# Fitting a minibinder to a cyclase/dehydrase

A methionine sits beside a proline at the start of a helix in the target, a cyclase/dehydrase, offering a flexible, nonpolar side chain to an 84-residue minibinder.

Target: MFRLKESVHVNAPMDRCFLLSTSIELVQKTIGLKPVEGKTKGLIVSGDQLIWRGWKFGIPAMHETLITGYDRPAFFQDTMGRGRFSFFQHDHHFAEMNGCTTMWDIVRFSMPLGMPGKLVGKHIVVPHVLKLMLQRFELLKHIAEGSDWERYLVAAPASTESTSGA

Starting binder: MPNFEVVTIQITEEEFRELERELEESGYEEVDADEYFFDDKFVNRDDTYIRAFLIIDNDDFRLYVGLIKDRNGNYYAQFVLRRR

The two are predicted to dock like this:
């Protein structure tokens, strides 16, 4: 079992950071996959399911995301359904400090195929997932602190809409 | 998109021995060098220990893992992916 933790400080309100983190469009900009089935646009909510497809490490990849925890604006969790891991779970945490937000993520995963899988996990997948976590935080920080964040919170015709105060 | 990818990882002796034991015990098919591409830096070296196993074979690709011990006593796991 691999466990990765990263954090970022964001000079923006907690609920804005939470809602931006649930944007499927913003996840797509860093994950390197496309949403193709289920909840494919807008902001995720509790119980949502979607499938990502694309290419990872030169082979076709599929990853099913299930939203298995949701407590706006403090927490949400996505868990892999079908995909290339044996287990994958991503916890997203938010706390407000002096009008700013600390975001911290915990990713836990295991690889299939025993020792071959552990070596690929340790030497290839861990560095890759860490890079994606950091790129995601950099993007989310940039959007949340900038002037363009509102456009990402206008949900396409999903039942979940958010109105954020600046 | 290349028809194959090669990733070579330098590993510890302990990792090498555990990998070899597990590949043998799991019943993966051991394959010849001709079915498995090596990094060219290993192919032309005397005293190189090389074994290769097919670990995934599906409609999209084959994935091989190679156990390599070079003449200097360095240990490697080499993963070769071949697209169908």
């Amino acid at each position: 079992m691999f466990r990765l933790k990263e954090s970022v400080h964001v000079n923006a309100p907690m609920d804005r950071c939470f809602l931006l983190s649930t944007s499927i469009e913003l996840v797509q900009k860093t994950i390197g996959l496309k949403p193709v089935e289920g909840k494919t646009k807008g902001l995720i909510v509790s119980g949502d399911q979607l499938i990502w497809r694309g290419w990872k490490f030169g082979i076709p990849a599929m990853h099913e995301t299930l939203i298995t925890g949701y407590d706006r604006p403090a927490f949400f969790q996505d868990t892999m359904g079908r995909g290339r891991f044996s287990f994958f779970q991503h916890d997203h945490h938010f706390a407000e400090m002096n009008g700013c937000t600390t975001m911290w993520d915990i990713v836990r995963f295991s690889m299939p195929l025993g020792m071959p899988g552990k070596l690929v996990g340790k030497h290839i997948v861990v560095p890759h997932v860490l890079k994606l976590m950091l790129q995601r935080f950099e993007l989310l920080k940039h959007i949340a602190e900038g002037s363009d964040w509102e456009r990402y919170l206008v949900a396409a015709p999903a039942s979940t809409e958010s109105t954020s105060g600046a | 998109m290349p028809n194959f990818e090669v990733v070579t990882i330098q590993i510890t002796e302990e990792e090498f021995r555990e990998l070899e034991r597990e590949l043998e015990e799991s019943g993966y098919e051991e394959v010849d060098a001709d079915e498995y591409f090596f990094d060219d830096k290993f192919v032309n070296r005397d005293d190189t220990y090389i074994r290769a196993f097919l670990i995934i074979d599906n409609d999209d690709f084959r994935l091989y893992v190679g156990l390599i011990k070079d003449r200097n006593g360095n240990y490697y796991a080499q993963f070769v992916l071949r697209r169908r």

All structures and binding changes here are computed predictions, not measurements. Substitutions are made in the binder, always on the best design so far, called the template. The site includes that methionine, target M115, the helical stretch running on to I124, and a second patch around target I59.

## The two target patches

Binder L23 grazes target P116, and F61 rests on target I59. Is the L23P/F61I variant predicted to be a stronger binder than the template?

Prediction: No, weaker. I61 still meets I59, but P23 has no lasting contact. Proline lacks a backbone amide hydrogen and may disturb the binder's first helix.

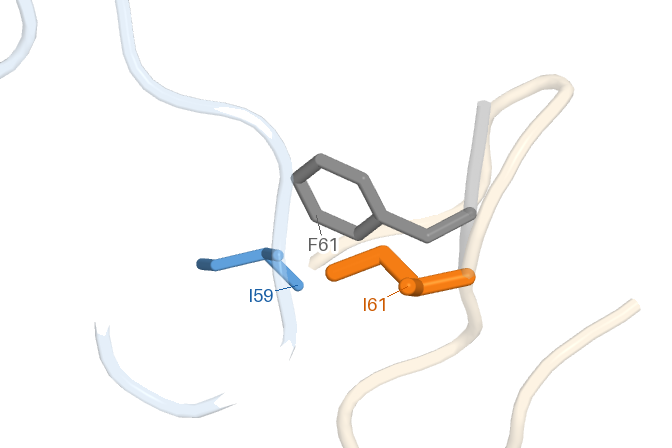
F61I beside target I59, with the old side chain gray, the new one orange and the target blue. These views use one predicted model apiece and draw its polar contacts as dashes; only those that persist from model to model count as bonds in the text.

Binder E18 and E22 lie against target M115; E22 also hydrogen-bonds to its backbone and touches target G114. Is E18R/E22K/F61Y, which also alters the ring on target I59, a weaker or stronger partner in the model?

Prediction: Much weaker, it appears. No reliable pose emerges. Lysine's side chain cannot accept a hydrogen bond as glutamate's does, which is one possible cause.

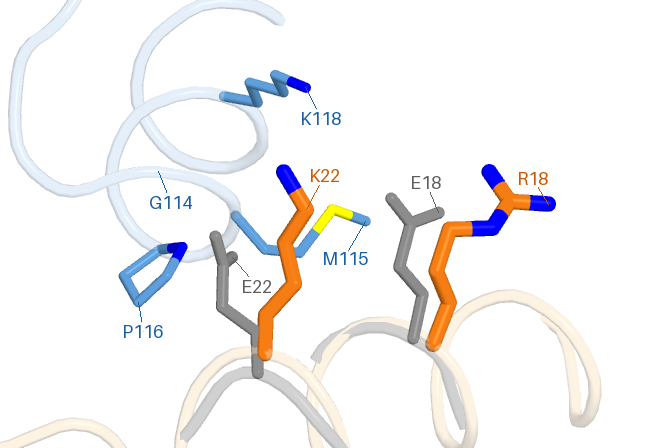
E22K and E18R, overlaid on the template's pose, near target G114, M115, P116 and K118.

Binder L19 nestles among target M115, P116 and L119, while R83 hydrogen-bonds to the backbone of target G58. Which direction does computed binding move with L19I/R83Q?

Prediction: Sharply downward. The binder's placement becomes uncertain. Isoleucine branches closer to the backbone than leucine and may fit this helical position poorly, though R83Q could contribute.

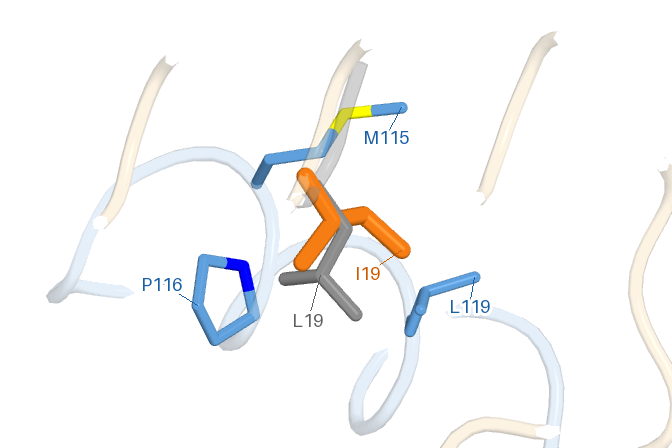
L19I beside target M115, P116 and L119.

Binder V7 touches target I124, E22 holds the backbone of target M115, and L81 meets target I59. Is V7I/E22D/L81F expected to bind worse than the template?

Prediction: No, it's better, and it becomes the template. I7 and F81 keep the same partners, and the shorter D22 retains the hydrogen bond. Binder E5 gains target G58, while F61 leaves I59. Larger nonpolar side chains may fill the interface better, but no substitution earns the credit alone.

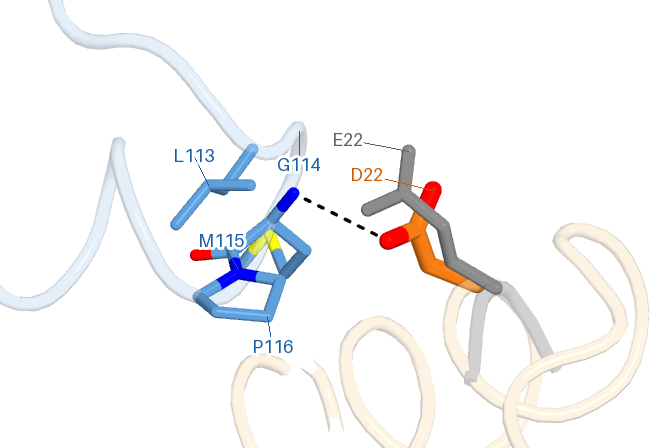
E22D beside target L113, G114, M115 and P116.

On the binder's strands, E5 now lies against target G58, and R83 only brushes target W55. Is E5V/R83F predicted to bind more strongly than the template?

Prediction: Yes, more strongly, so both substitutions carry forward. V5 meets target I59, and F83 covers target I59 and P60, although binder I7 loses target I124. Exchanging two charges for hydrophobic groups probably suits this greasy patch.

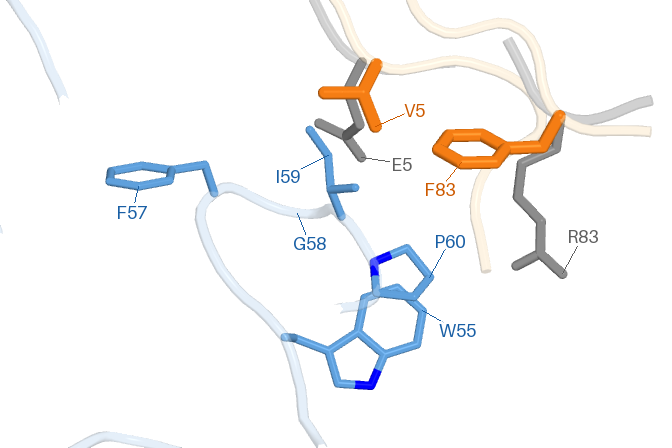
E5V and R83F near target W55, F57, G58, I59 and P60.

## Along the target helix

Binder L23 skims target P116, while Y28 and L63 skim target L113. Is L23A/Y28D/L63Y modelled as a weaker or stronger partner?

Prediction: Far weaker, it appears. No dependable complex results. Such light contacts do not explain the loss; the binder's own packing may suffer.

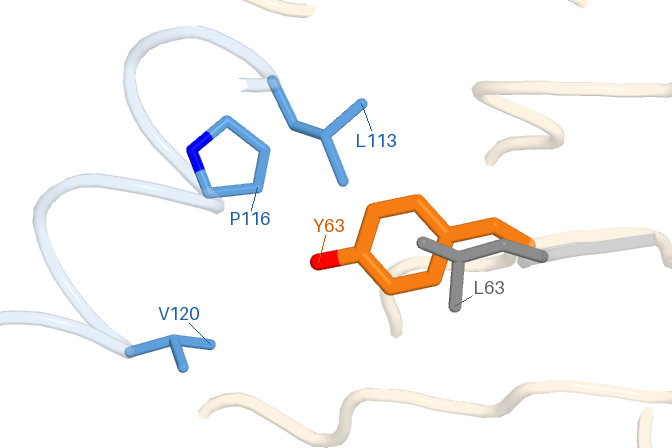
L63Y near target L113, P116 and V120.

Binder E15 lies across target M115 and L119, forms a salt bridge with target K122 and hydrogen-bonds to target H123. Binder E18 also touches M115. Which way does predicted binding move with E15R/E18M?

Prediction: Steeply downward. The pose is unresolved. Arginine puts a positive charge near K122, plausibly turning attraction into repulsion.

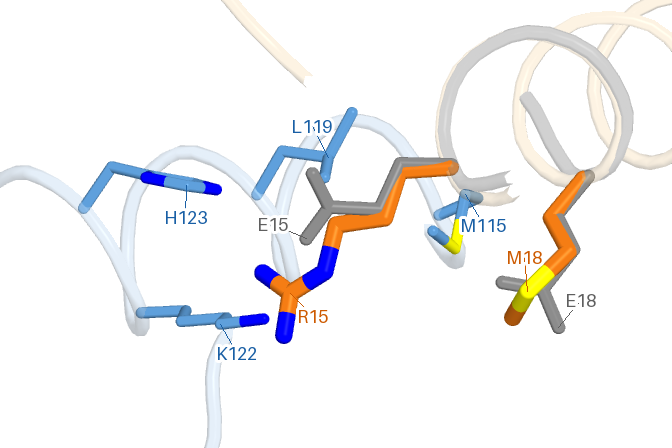
E15R and E18M, overlaid on the template's pose, near target M115, L119, K122 and H123.

Binder M1 touches target W55 and P60, and F79 presses against target P116 and V120. Is M1V/F79D expected to bind worse than the template?

Prediction: Yes, far worse. The binder cannot be placed with confidence. Burying a small, charged aspartate where a ring covers nonpolar surface is probably costly, though M1V is not tested separately.

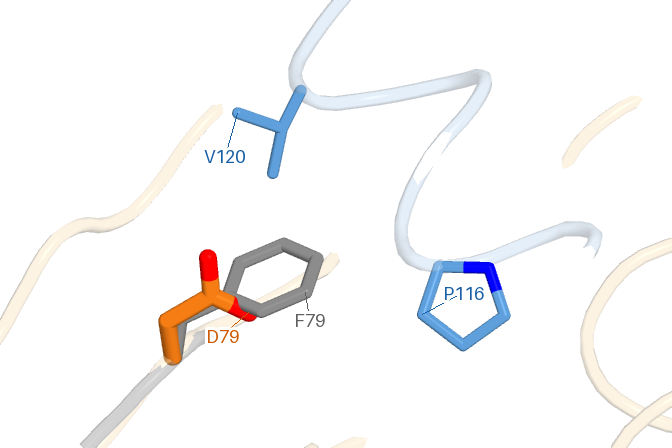
F79D, overlaid on the template's pose, beside target P116 and V120.

Binder E15 pairs with target K122, while L19 and V65 both touch target P116. Is E15F/L19V/V65L a stronger predicted binder than the template?

Prediction: No, much weaker. No convincing arrangement appears. Phenylalanine cannot form the salt bridge, and valine may leave a gap where leucine fits.

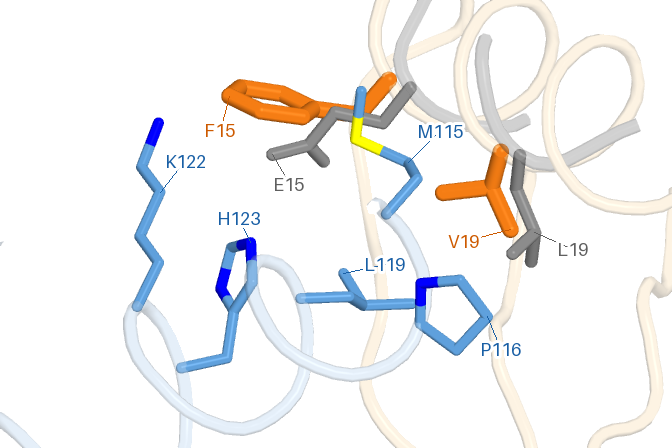
E15F and L19V near target M115, P116, L119, K122 and H123.

Binder E18 leans on target M115, and I56 on target L113. Is E18D/I56L a weaker or stronger partner in the model?

Prediction: Apparently neither, so the template stands. D18 still reaches M115, while L56 has no steady partner. That contact with L113 therefore seems dispensable.

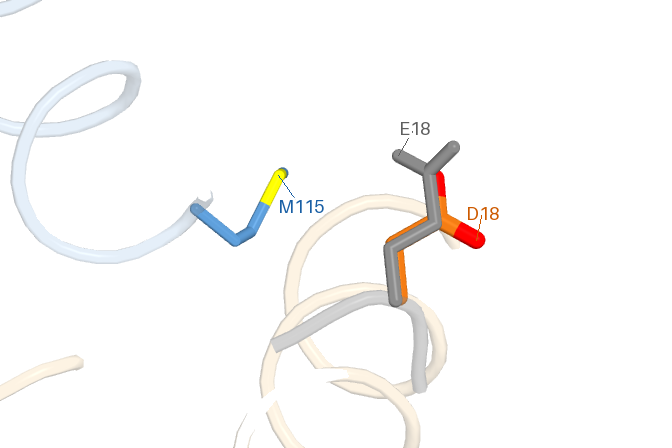
E18D beside target M115.

Binder Q10 grazes target H123, I55 sits against target P116, and D60 has no regular contact. Which direction does computed binding move with Q10R/I55L/D60E?

Prediction: Upward, making this variant the template. R10 still grazes H123, L55 meets P116, and E60 remains unengaged. Leucine might fit the proline ring better, but the contacts do not explain the gain.

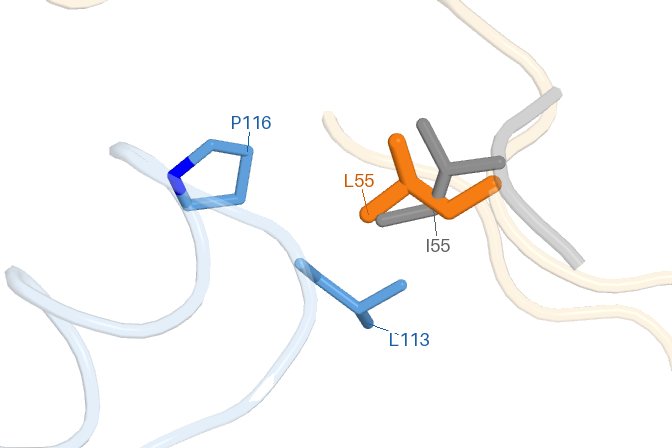
I55L near target L113 and P116.

## The binder's sheet and helix

Binder M1 touches target W55, I11 touches target L119, and F79 covers target P116 and V120. Is M1R/I11L/F79Y expected to bind worse than the template?

Prediction: Yes, much worse. No trustworthy pose remains. Tyrosine's hydroxyl may be unwelcome on this nonpolar surface, consistent with F79D, although both variants carry other substitutions.

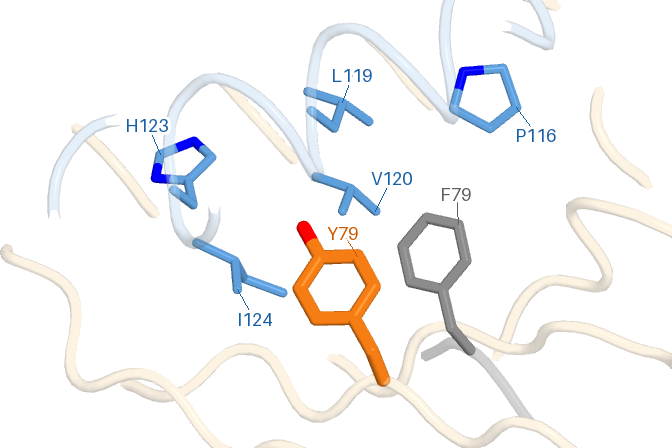
F79Y near target P116, L119, V120, H123 and I124.

Binder V5 and F83 share target I59, and I7 again touches target I124 in this template. Is V5E/I7V/F83R, which restores three starting residues, predicted to be a stronger binder?

Prediction: No, weaker. E5 lies against target G58, V7 scarcely reaches I124, and R83 has no stable contact. The lost hydrophobic coverage is the likely reason.

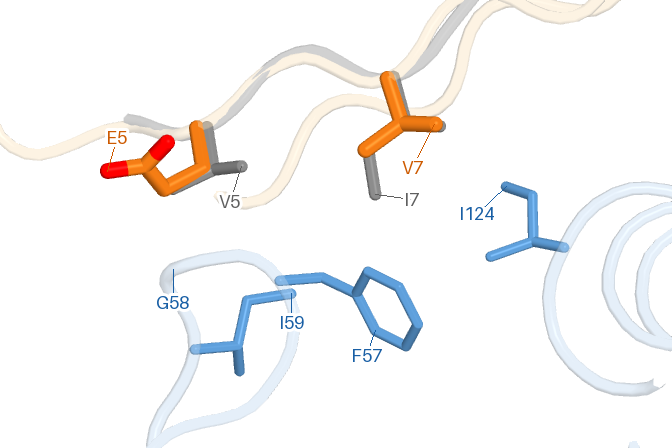
V5E and I7V near target F57, G58, I59 and I124.

Binder E15 engages target M115, L119, K122 and H123; Y28 brushes target L113; and F83 covers target I59 and P60. Is E15V/Y28L/F83A modelled as a weaker or stronger partner?

Prediction: Far weaker, it appears. The binder shifts, leaving V15 grazing H123, L28 grazing M115 and A83 without a partner. Binder M1, I9 and I11 lose target W55, V120 and L119, respectively. Trimming side chains at both patches may let the whole interface slip.

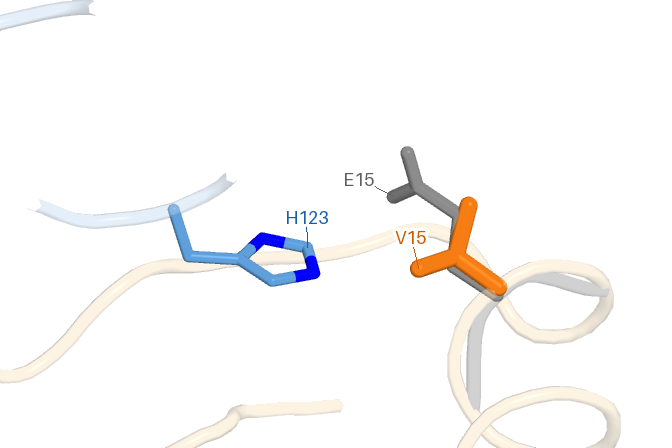
E15V near target H123, with the template overlaid on the variant's pose.

Binder I7 rests on target I124, R10 skims target H123, and E15 pairs with target K122. Which way does predicted binding move with I7A/R10Y/E15R?

Prediction: A long way downward. The binder finds no clear position. Charge reversal near K122 is again a suspect, and alanine offers I124 less surface.

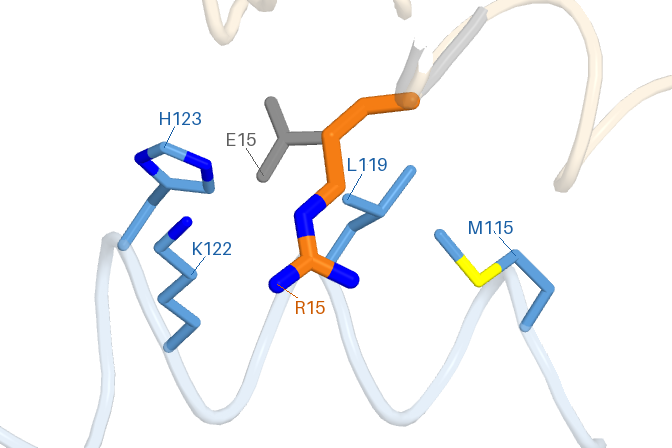
E15R, overlaid on the template's pose, near target M115, L119, K122 and H123.

Binder R21 and S26, in the first helix, and F37, in a loop, make no steady target contact. Is R21E/S26K/F37G expected to bind worse than the template?

Prediction: No, they're comparable, and the template stays. K26 just reaches target G114, while E21 and G37 remain unengaged, which probably explains the indifference.

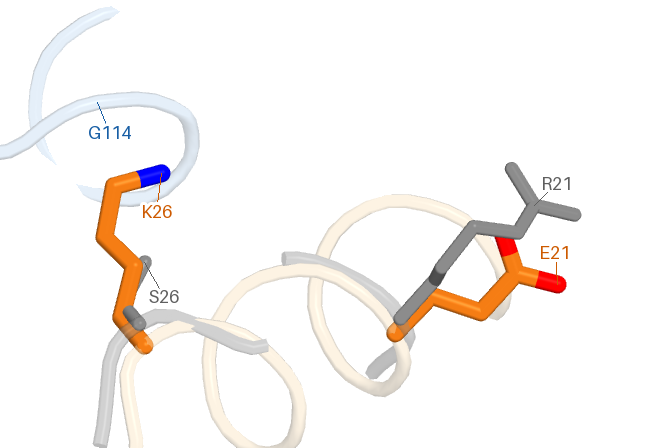
S26K and R21E, shown with target G114.

## The whole interface

The best design carries E5V, V7I, Q10R, E22D, I55L, D60E, L81F and R83F. Its interface is confidently modelled, and it is predicted to bind far better than the start.

Final binder: MPNFVVITIRITEEEFRELERDLEESGYEEVDADEYFFDDKFVNRDDTYIRAFLLIDNDEFRLYVGLIKDRNGNYYAQFVFRFR

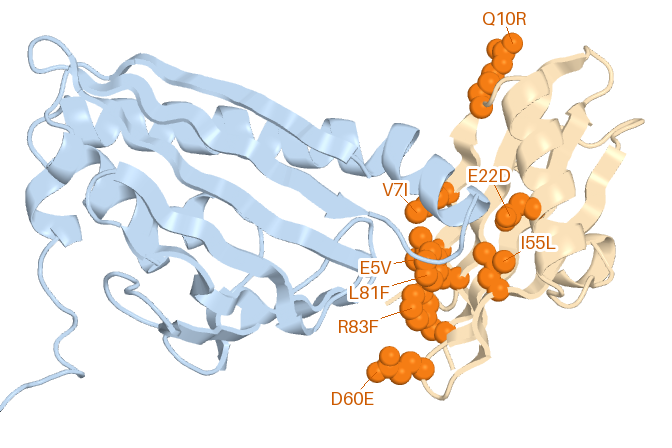
The final complex, with the target pale blue, the binder pale orange and side chains that differ from the start as orange spheres.

The predictions favor hydrophobic cover over both patches. Binder V5, F81 and F83 surround target I59. Binder L19, L55 and F79 gather around target P116, while binder I7, I9 and I11 follow the target helix.

They also favor two acidic anchors: binder E15 facing target K122 and H123, and a carboxylate at binder position 22 for the backbone of target M115.

The predictions argue against losing those acids, putting charge beside target I59, adding polarity at binder position 79, or placing isoleucine or valine at 19 or proline at 23. Because the substitutions come in groups, each of these preferences remains an inference.